Target, the Bacillota sporulation transcriptional regulator SpoIIID: MKDYIEERALEIAKYIISSKTTVRDAAKIFGVSKSTVHKDVTERLPKINPVVALQVKEIMDKNKAERHIRGGKATKLKYQSMNM

Starting antibody Fv: VH: QVQLVESGGGVVRPGRSLRLSCAASGFTSGIPSMNWVRQAPGKGLEWVAYISTSGRYIYYRDSVKGRFTISRDDSKNTLYLQMNSLRTEDTAVYYCARSLRGGHPGGFHPREILVWGLGTTVTVSS VL: DIVMTQSPLSLSVTPGEPASISCRSSQSLLHSNGITYLDWYLQKPGHSPQLLIYLASNRFSGVPDRFSGSGSGTEYTLKISRVEAEDVGVYYCMQSIQTPPTFGQGTKLEIK

The two are predicted to dock like this:
Amino acid sequence: MKDYIEERALEIAKYIISSKTTVRDAAKIFGVSKSTVHKDVTERLPKINPVVALQVKEIMDKNKAERHIRGGKATKLKYQSMNM
Amino acid sequence: QVQLVESGGGVVRPGRSLRLSCAASGFTSGIPSMNWVRQAPGKGLEWVAYISTSGRYIYYRDSVKGRFTISRDDSKNTLYLQMNSLRTEDTAVYYCARSLRGGHPGGFHPREILVWGLGTTVTVSS
Amino acid sequence: DIVMTQSPLSLSVTPGEPASISCRSSQSLLHSNGITYLDWYLQKPGHSPQLLIYLASNRFSGVPDRFSGSGSGTEYTLKISRVEAEDVGVYYCMQSIQTPPTFGQGTKLEIK
Repeated sequence: MKDYIEERALEIAKYIISSKTTVRDAAKIFGVSKSTVHKDVTERLPKINPVVALQVKEIMDKNKAERHIRGGKATKLKYQSMNM
Repeated sequence: QVQLVESGGGVVRPGRSLRLSCAASGFTSGIPSMNWVRQAPGKGLEWVAYISTSGRYIYYRDSVKGRFTISRDDSKNTLYLQMNSLRTEDTAVYYCARSLRGGHPGGFHPREILVWGLGTTVTVSS
Repeated sequence: DIVMTQSPLSLSVTPGEPASISCRSSQSLLHSNGITYLDWYLQKPGHSPQLLIYLASNRFSGVPDRFSGSGSGTEYTLKISRVEAEDVGVYYCMQSIQTPPTFGQGTKLEIK
């Protein structure tokens, strides 16, 4: 079981890195829940390969930051155009 | 952009050996789980061998077991297939291919094939 | 080994018309984990195969929405709602529920 989970975490990580994709997309293509993907790459993967874990974290942080920036920027632009 | 490029194919007599290579680009953390799949002239697709991302799990189709050896070198992002005791029925285009492993609790079986290489031709004839 | 049987083996379609390809497996492809291990590939003339549908019904990234997969147990169908010229090639189903993974014999799709 440990070996199976280790293989799954590495496979998911390599897919996220090579495709620069989201936890949601990885969950869909691997046939597991989003919470399983998240646990694999945030909790299990650092214990298996901390270098790969950091690479995945960077992609996940970038995706999260881009959602915040896009949401905030879109709202700000909407207010500016409406009030003019 | 992931790319897979096979090499090492050729024309050989039965009983001889060939070593196929698959150069992978676009992977920054080593290659993932990999397969060899072949296609005889005018025929369909046939899975040959699988190696997991860690290299711990390796499977072969029965007709090549004991004659073919799949291996990987993650430092070079390269997959290999050593083919010994070649037979005429081994004649085919050989593709290397990335597979995914689904959330299957039962382990490390070959999965859906995501990315295919360009292929290299092996001809075994007397 | 699980035998995968496709029908028809050849299909000639007028552009803009629908197409349907069937795949039958000698055993159920539904795993006890609730996942169905059936994929569809297209091999265009002169090219290596490409993934279209994974796990019976999921469209792979970049695949047009005119492609859909359905089925359960031992019977599966790939549908193309409106065939385009770029859809020409050989379609394969593949099971990955057990080793060795096996392919159907292929269905060649041509334009009339």

The site was largely helical. Target D3, E6 and E7 formed an acidic patch facing CDR-H2, target E11 and K14 made hydrogen bonds with CDR-H1, and target Y15, I29 and F30 offered a hydrophobic surface to CDR-H3. VL touched target I29 and G31. Numbering is sequential along each chain, not by an antibody scheme.

All structures and effects of replacements came from computational prediction, not measurement.

## Mutant 1: VH S33H+G103M

VH S33H+G103M underperformed the starting design in silico. VH S33 had hydrogen-bonded to target E11, while VH G103 only grazed target Y4 and R8. The mutant could not be placed reliably, and either larger side chain might have been responsible.

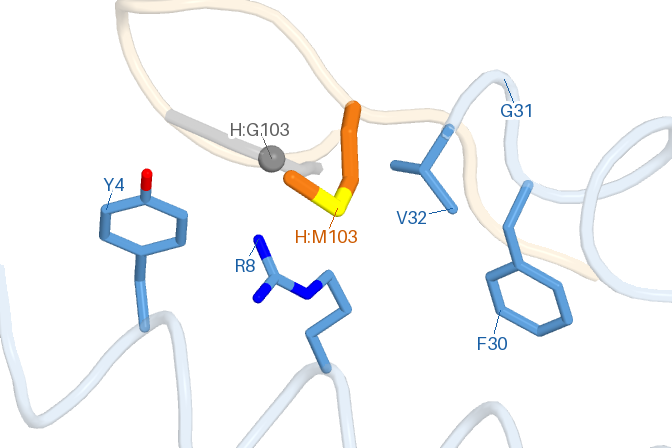
VH G103M is shown with target Y4, R8 and F30, with the old side chain gray, the new one orange and target residues blue. These views use one predicted model apiece and draw its polar contacts as dashes; some don't hold up in repeat predictions, and the text doesn't count them.

## Mutant 2: VH I31L

Predicted affinity increased with VH I31L, and this mutant became the working design. Both residues made a backbone hydrogen bond to target K14, so the contacts did not explain the gain.

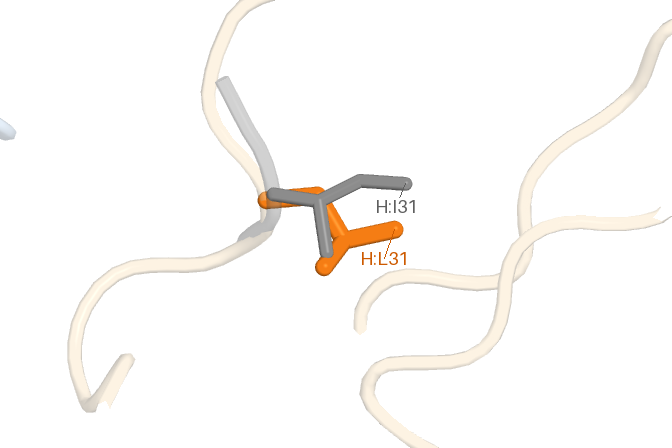
VH I31L is shown, with no target residue near enough to draw.

## Mutant 3: VH T53S

VH T53S was predicted to impair binding. In CDR-H2, threonine had rested against target L10 and E11 and hydrogen-bonded to target K14. Serine formed hydrogen bonds with E11 and K14 but lost the packing, suggesting that the threonine methyl group mattered.

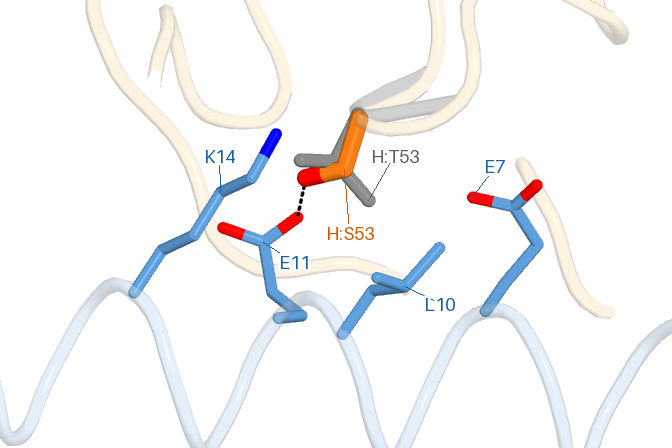
VH T53S is shown with target E7, L10, E11 and K14.

## Mutant 4: VH S29F+T53Q

With VH S29F+T53Q, predicted affinity decreased sharply. VH S29 had lain at the edge of target K14, I17, V52 and Q55, and VH T53 had fitted against the helix. No dependable complex emerged. Crowding was plausible at either position, but neither replacement was tested alone.

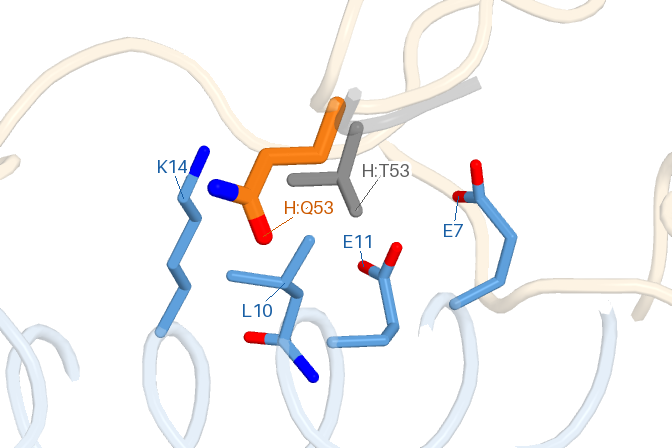
VH T53Q is overlaid on the earlier pose beside target E7, L10, E11 and K14.

## Mutant 5: VH L31N

VH L31N greatly underperformed the working design in silico. Leucine had made a backbone hydrogen bond to target K14, whereas the mutant's binding mode was uncertain. Since isoleucine and leucine both fared better than polar asparagine, a hydrophobic side chain may have supported the shape of CDR-H1.

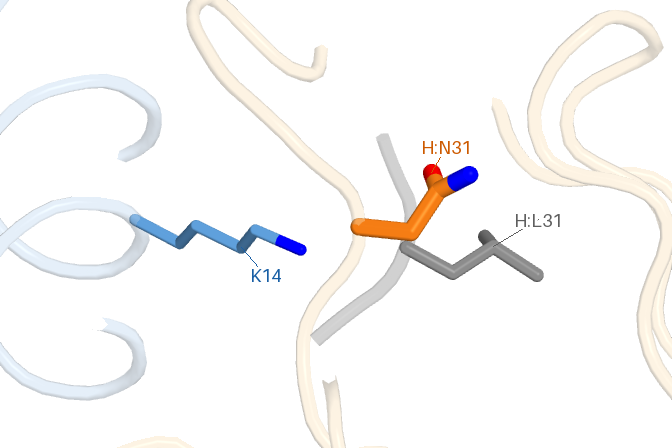
VH L31N is overlaid on the earlier pose near target K14.

## Mutant 6: VH G30R+S54V

VH G30R+S54V was predicted to impair binding severely. VH G30 had lightly touched target K14, and VH S54 had hydrogen-bonded to target E7. Arginine may have been repelled by the lysine, and valine lacked the serine hydroxyl. The effects were not separated, and the new contacts were unresolved.

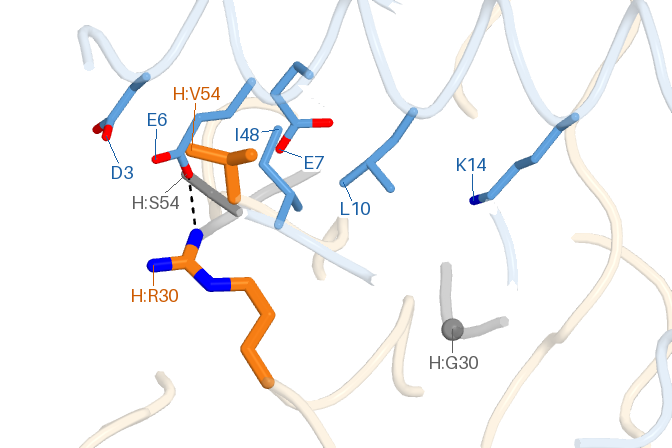
VH G30R+S54V is shown with target D3, E6, E7, L10 and K14.

## Mutant 7: VH R101G

VH R101G far outperformed the working design in silico and was carried forward with VH I31L. The CDR-H3 arginine had lain against target E11 without forming a salt bridge, whereas glycine made a backbone hydrogen bond to it.

Removing the bulky side chain may have let the interface resettle. VH P32 gained packing against target K14, as did VH S52 against target E7, and VH R56 hydrogen-bonded to the target D3 backbone. Contacts were lost between VH Y57 and target D3, VH R98 and target Y15, and VL F60 and target I29.

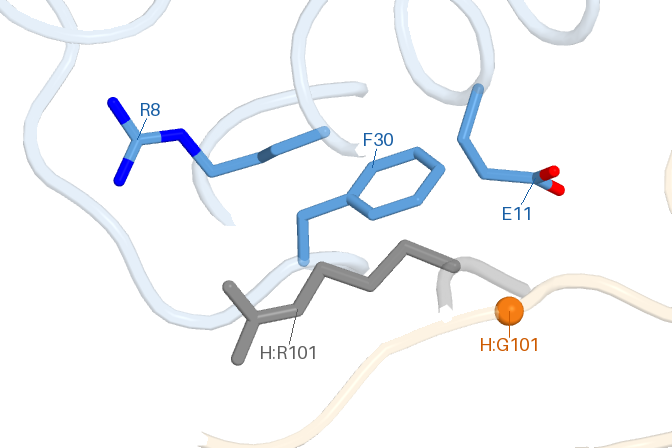
VH R101G is shown with target R8, E11 and F30.

## Mutant 8: VH P32Y

VH P32Y caused a large decrease in predicted affinity. Tyrosine kept proline's contact with target K14 and also reached target S18, but the backbone hydrogen bond between VH T28 and target Q55 disappeared. Proline's rigidity may have been worth more to CDR-H1 than the added surface.

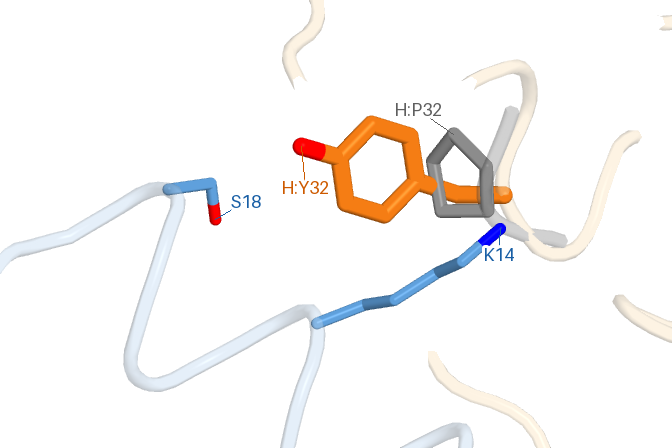
VH P32Y is shown with target K14 and S18.

## Mutant 9: VH S52N+P105R

VH S52N+P105R left predicted affinity about unchanged and was not retained. VH N52 preserved serine's hydrogen bond to target E7 but not its packing. VH P105 had contacted target M1 and Y4, and arginine kept Y4 while approaching the like charge of target K2. VL F60 regained target I29, while VH T28, T53 and S54 lost backbone hydrogen bonds to the target.

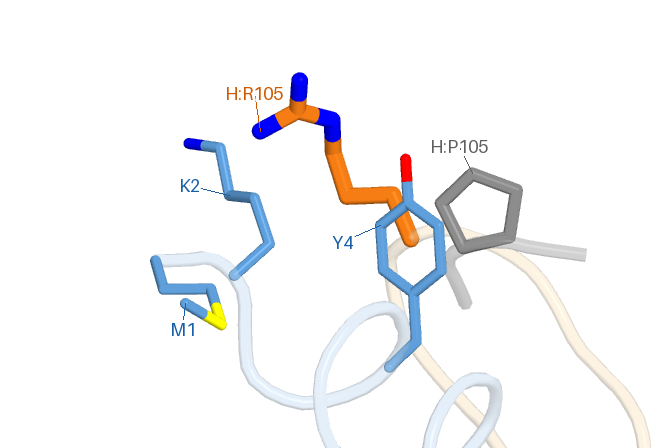
VH P105R is shown with target M1, K2 and Y4.

## Mutant 10: VH P105W

In silico, VH P105W roughly matched the working design, which was kept. Unlike proline, tryptophan made no persistent target contact, so packing against target M1 and Y4 from this position appeared dispensable.

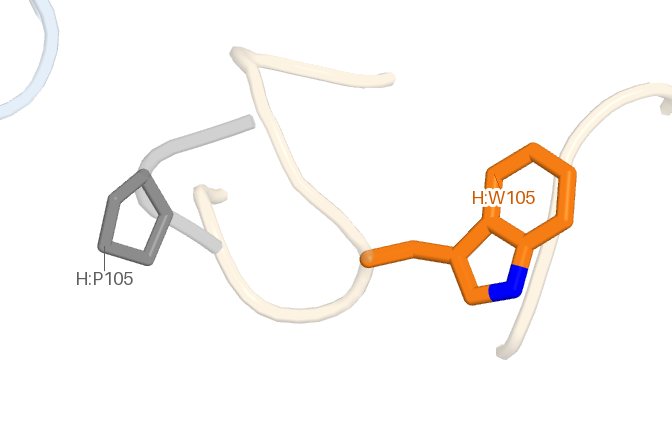
VH P105W is shown with the old binder overlaid on the new pose and no target residue near enough to draw.

## Mutant 11: VH G103S

VH G103S was predicted to be about neutral for binding and was not carried forward. A backbone hydrogen bond to target Y4 gave way to packing against that residue, while VH P105 lost its own Y4 contact. This part of CDR-H3 seemed to tolerate alternative arrangements.

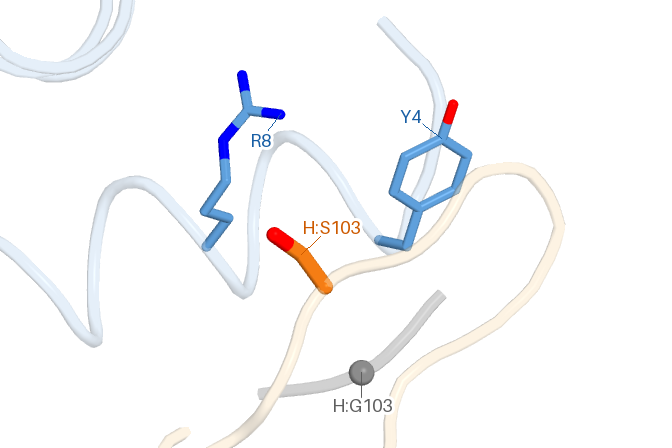
VH G103S is shown with target Y4 and R8.

## Mutant 12: VH S33R

Predicted affinity decreased steeply with VH S33R. Serine had hydrogen-bonded to target E11, and although arginine offered a complementary charge, no reliable placement was found. The position probably required a small side chain, consistent with the histidine-containing mutant 1.

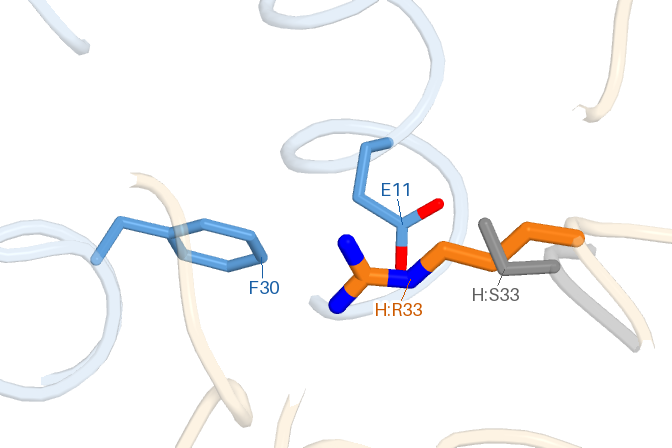
VH S33R is overlaid on the earlier pose near target E11 and F30.

## Mutant 13: VH L114Y

VH L114Y underperformed in silico. Both side chains lay against target Y15, but VH T53 traded its hydrogen bond to target K14 for packing and a bond to target E11, and VH F108 lost contact with E11. The larger ring may have shifted the fit along the helix.

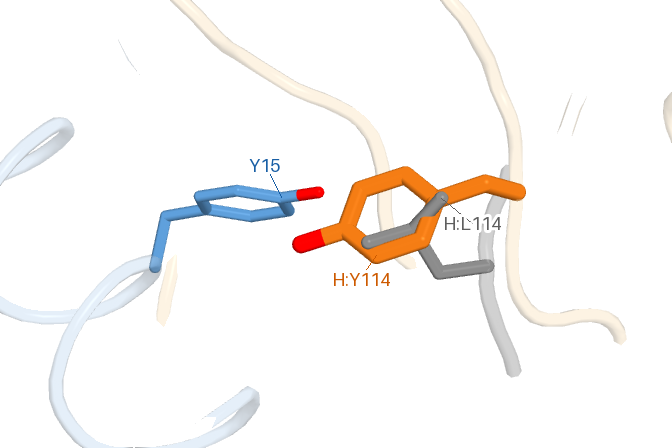
VH L114Y is shown with target Y15.

## Mutant 14: VH H104D

VH H104D had little effect on predicted affinity and was not adopted. Histidine and aspartate each only brushed target Y4, which probably explained why the negative charge was tolerated.

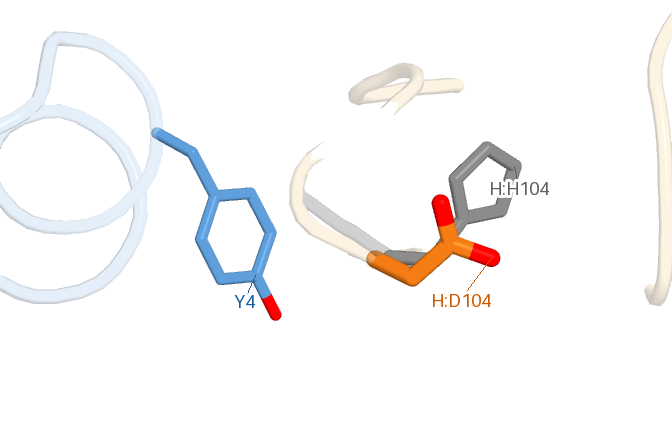
VH H104D is shown with target Y4.

## Mutant 15: VH T28K+S29V

VH T28K+S29V was predicted to improve binding and joined the working design. At VH position 29, a backbone hydrogen bond to target K14 gave way to packing against target K14, I17 and V52. VH K28 lost threonine's backbone bond to target Q55 and sat near the like-charged target K20. Valine's nonpolar contacts were thus the likelier benefit, although no mutant isolated them.

Elsewhere, VH R98 exchanged a hydrogen bond to target S18 for a salt bridge with target E11, and VL F60 met target I29. VH P32 and G101 lost their respective contacts with target K14 and E11.

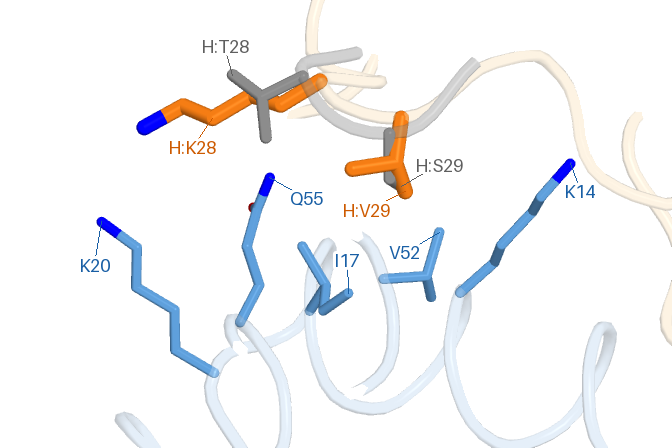
VH T28K+S29V is shown with target K14, I17, K20, V52 and Q55.

## Overall design and target preferences

The best design carried VH T28K+S29V+I31L+R101G and far outperformed the start in silico, with a confidently predicted interface.

Its sequence: VH: QVQLVESGGGVVRPGRSLRLSCAASGFKVGLPSMNWVRQAPGKGLEWVAYISTSGRYIYYRDSVKGRFTISRDDSKNTLYLQMNSLRTEDTAVYYCARSLGGGHPGGFHPREILVWGLGTTVTVSS VL: DIVMTQSPLSLSVTPGEPASISCRSSQSLLHSNGITYLDWYLQKPGHSPQLLIYLASNRFSGVPDRFSGSGSGTEYTLKISRVEAEDVGVYYCMQSIQTPPTFGQGTKLEIK

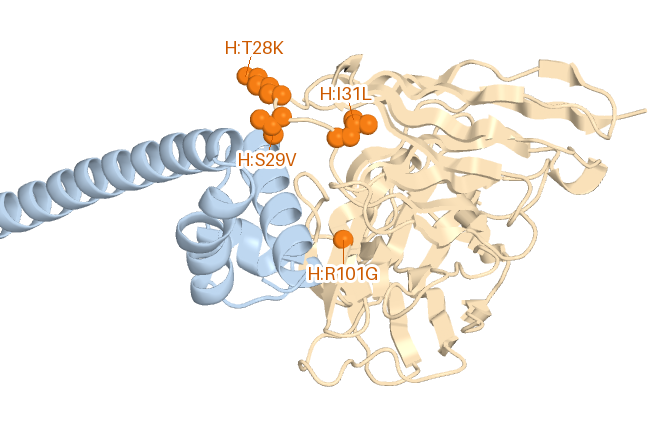
The whole complex is shown with the target pale blue, the binder pale orange and side chains differing from the start as orange spheres.

The predictions favored small polar residues against the target helix bearing E7, E11 and K14, notably VH S33 and T53, with VH S54 also bonding to E7. Charge pairing came from VH R56 with target E6 and E7, and VH R98 with target E11. VH L100 and L114 covered the hydrophobic surface around target Y15 and I29, while VH F108 lay against target Y4, E7 and R8. Glycine was favored at VH 101, leucine at VH 31 and proline at VH 32, as was valine at VH 29 when paired with VH K28.

The predictions argued against arginine at VH 33 or 101 despite the nearby target glutamate, and against asparagine at VH 31, serine at VH 53 and tyrosine at VH 32 or 114. The single replacements at VH 103 to 105 were tolerated but offered no predicted gain.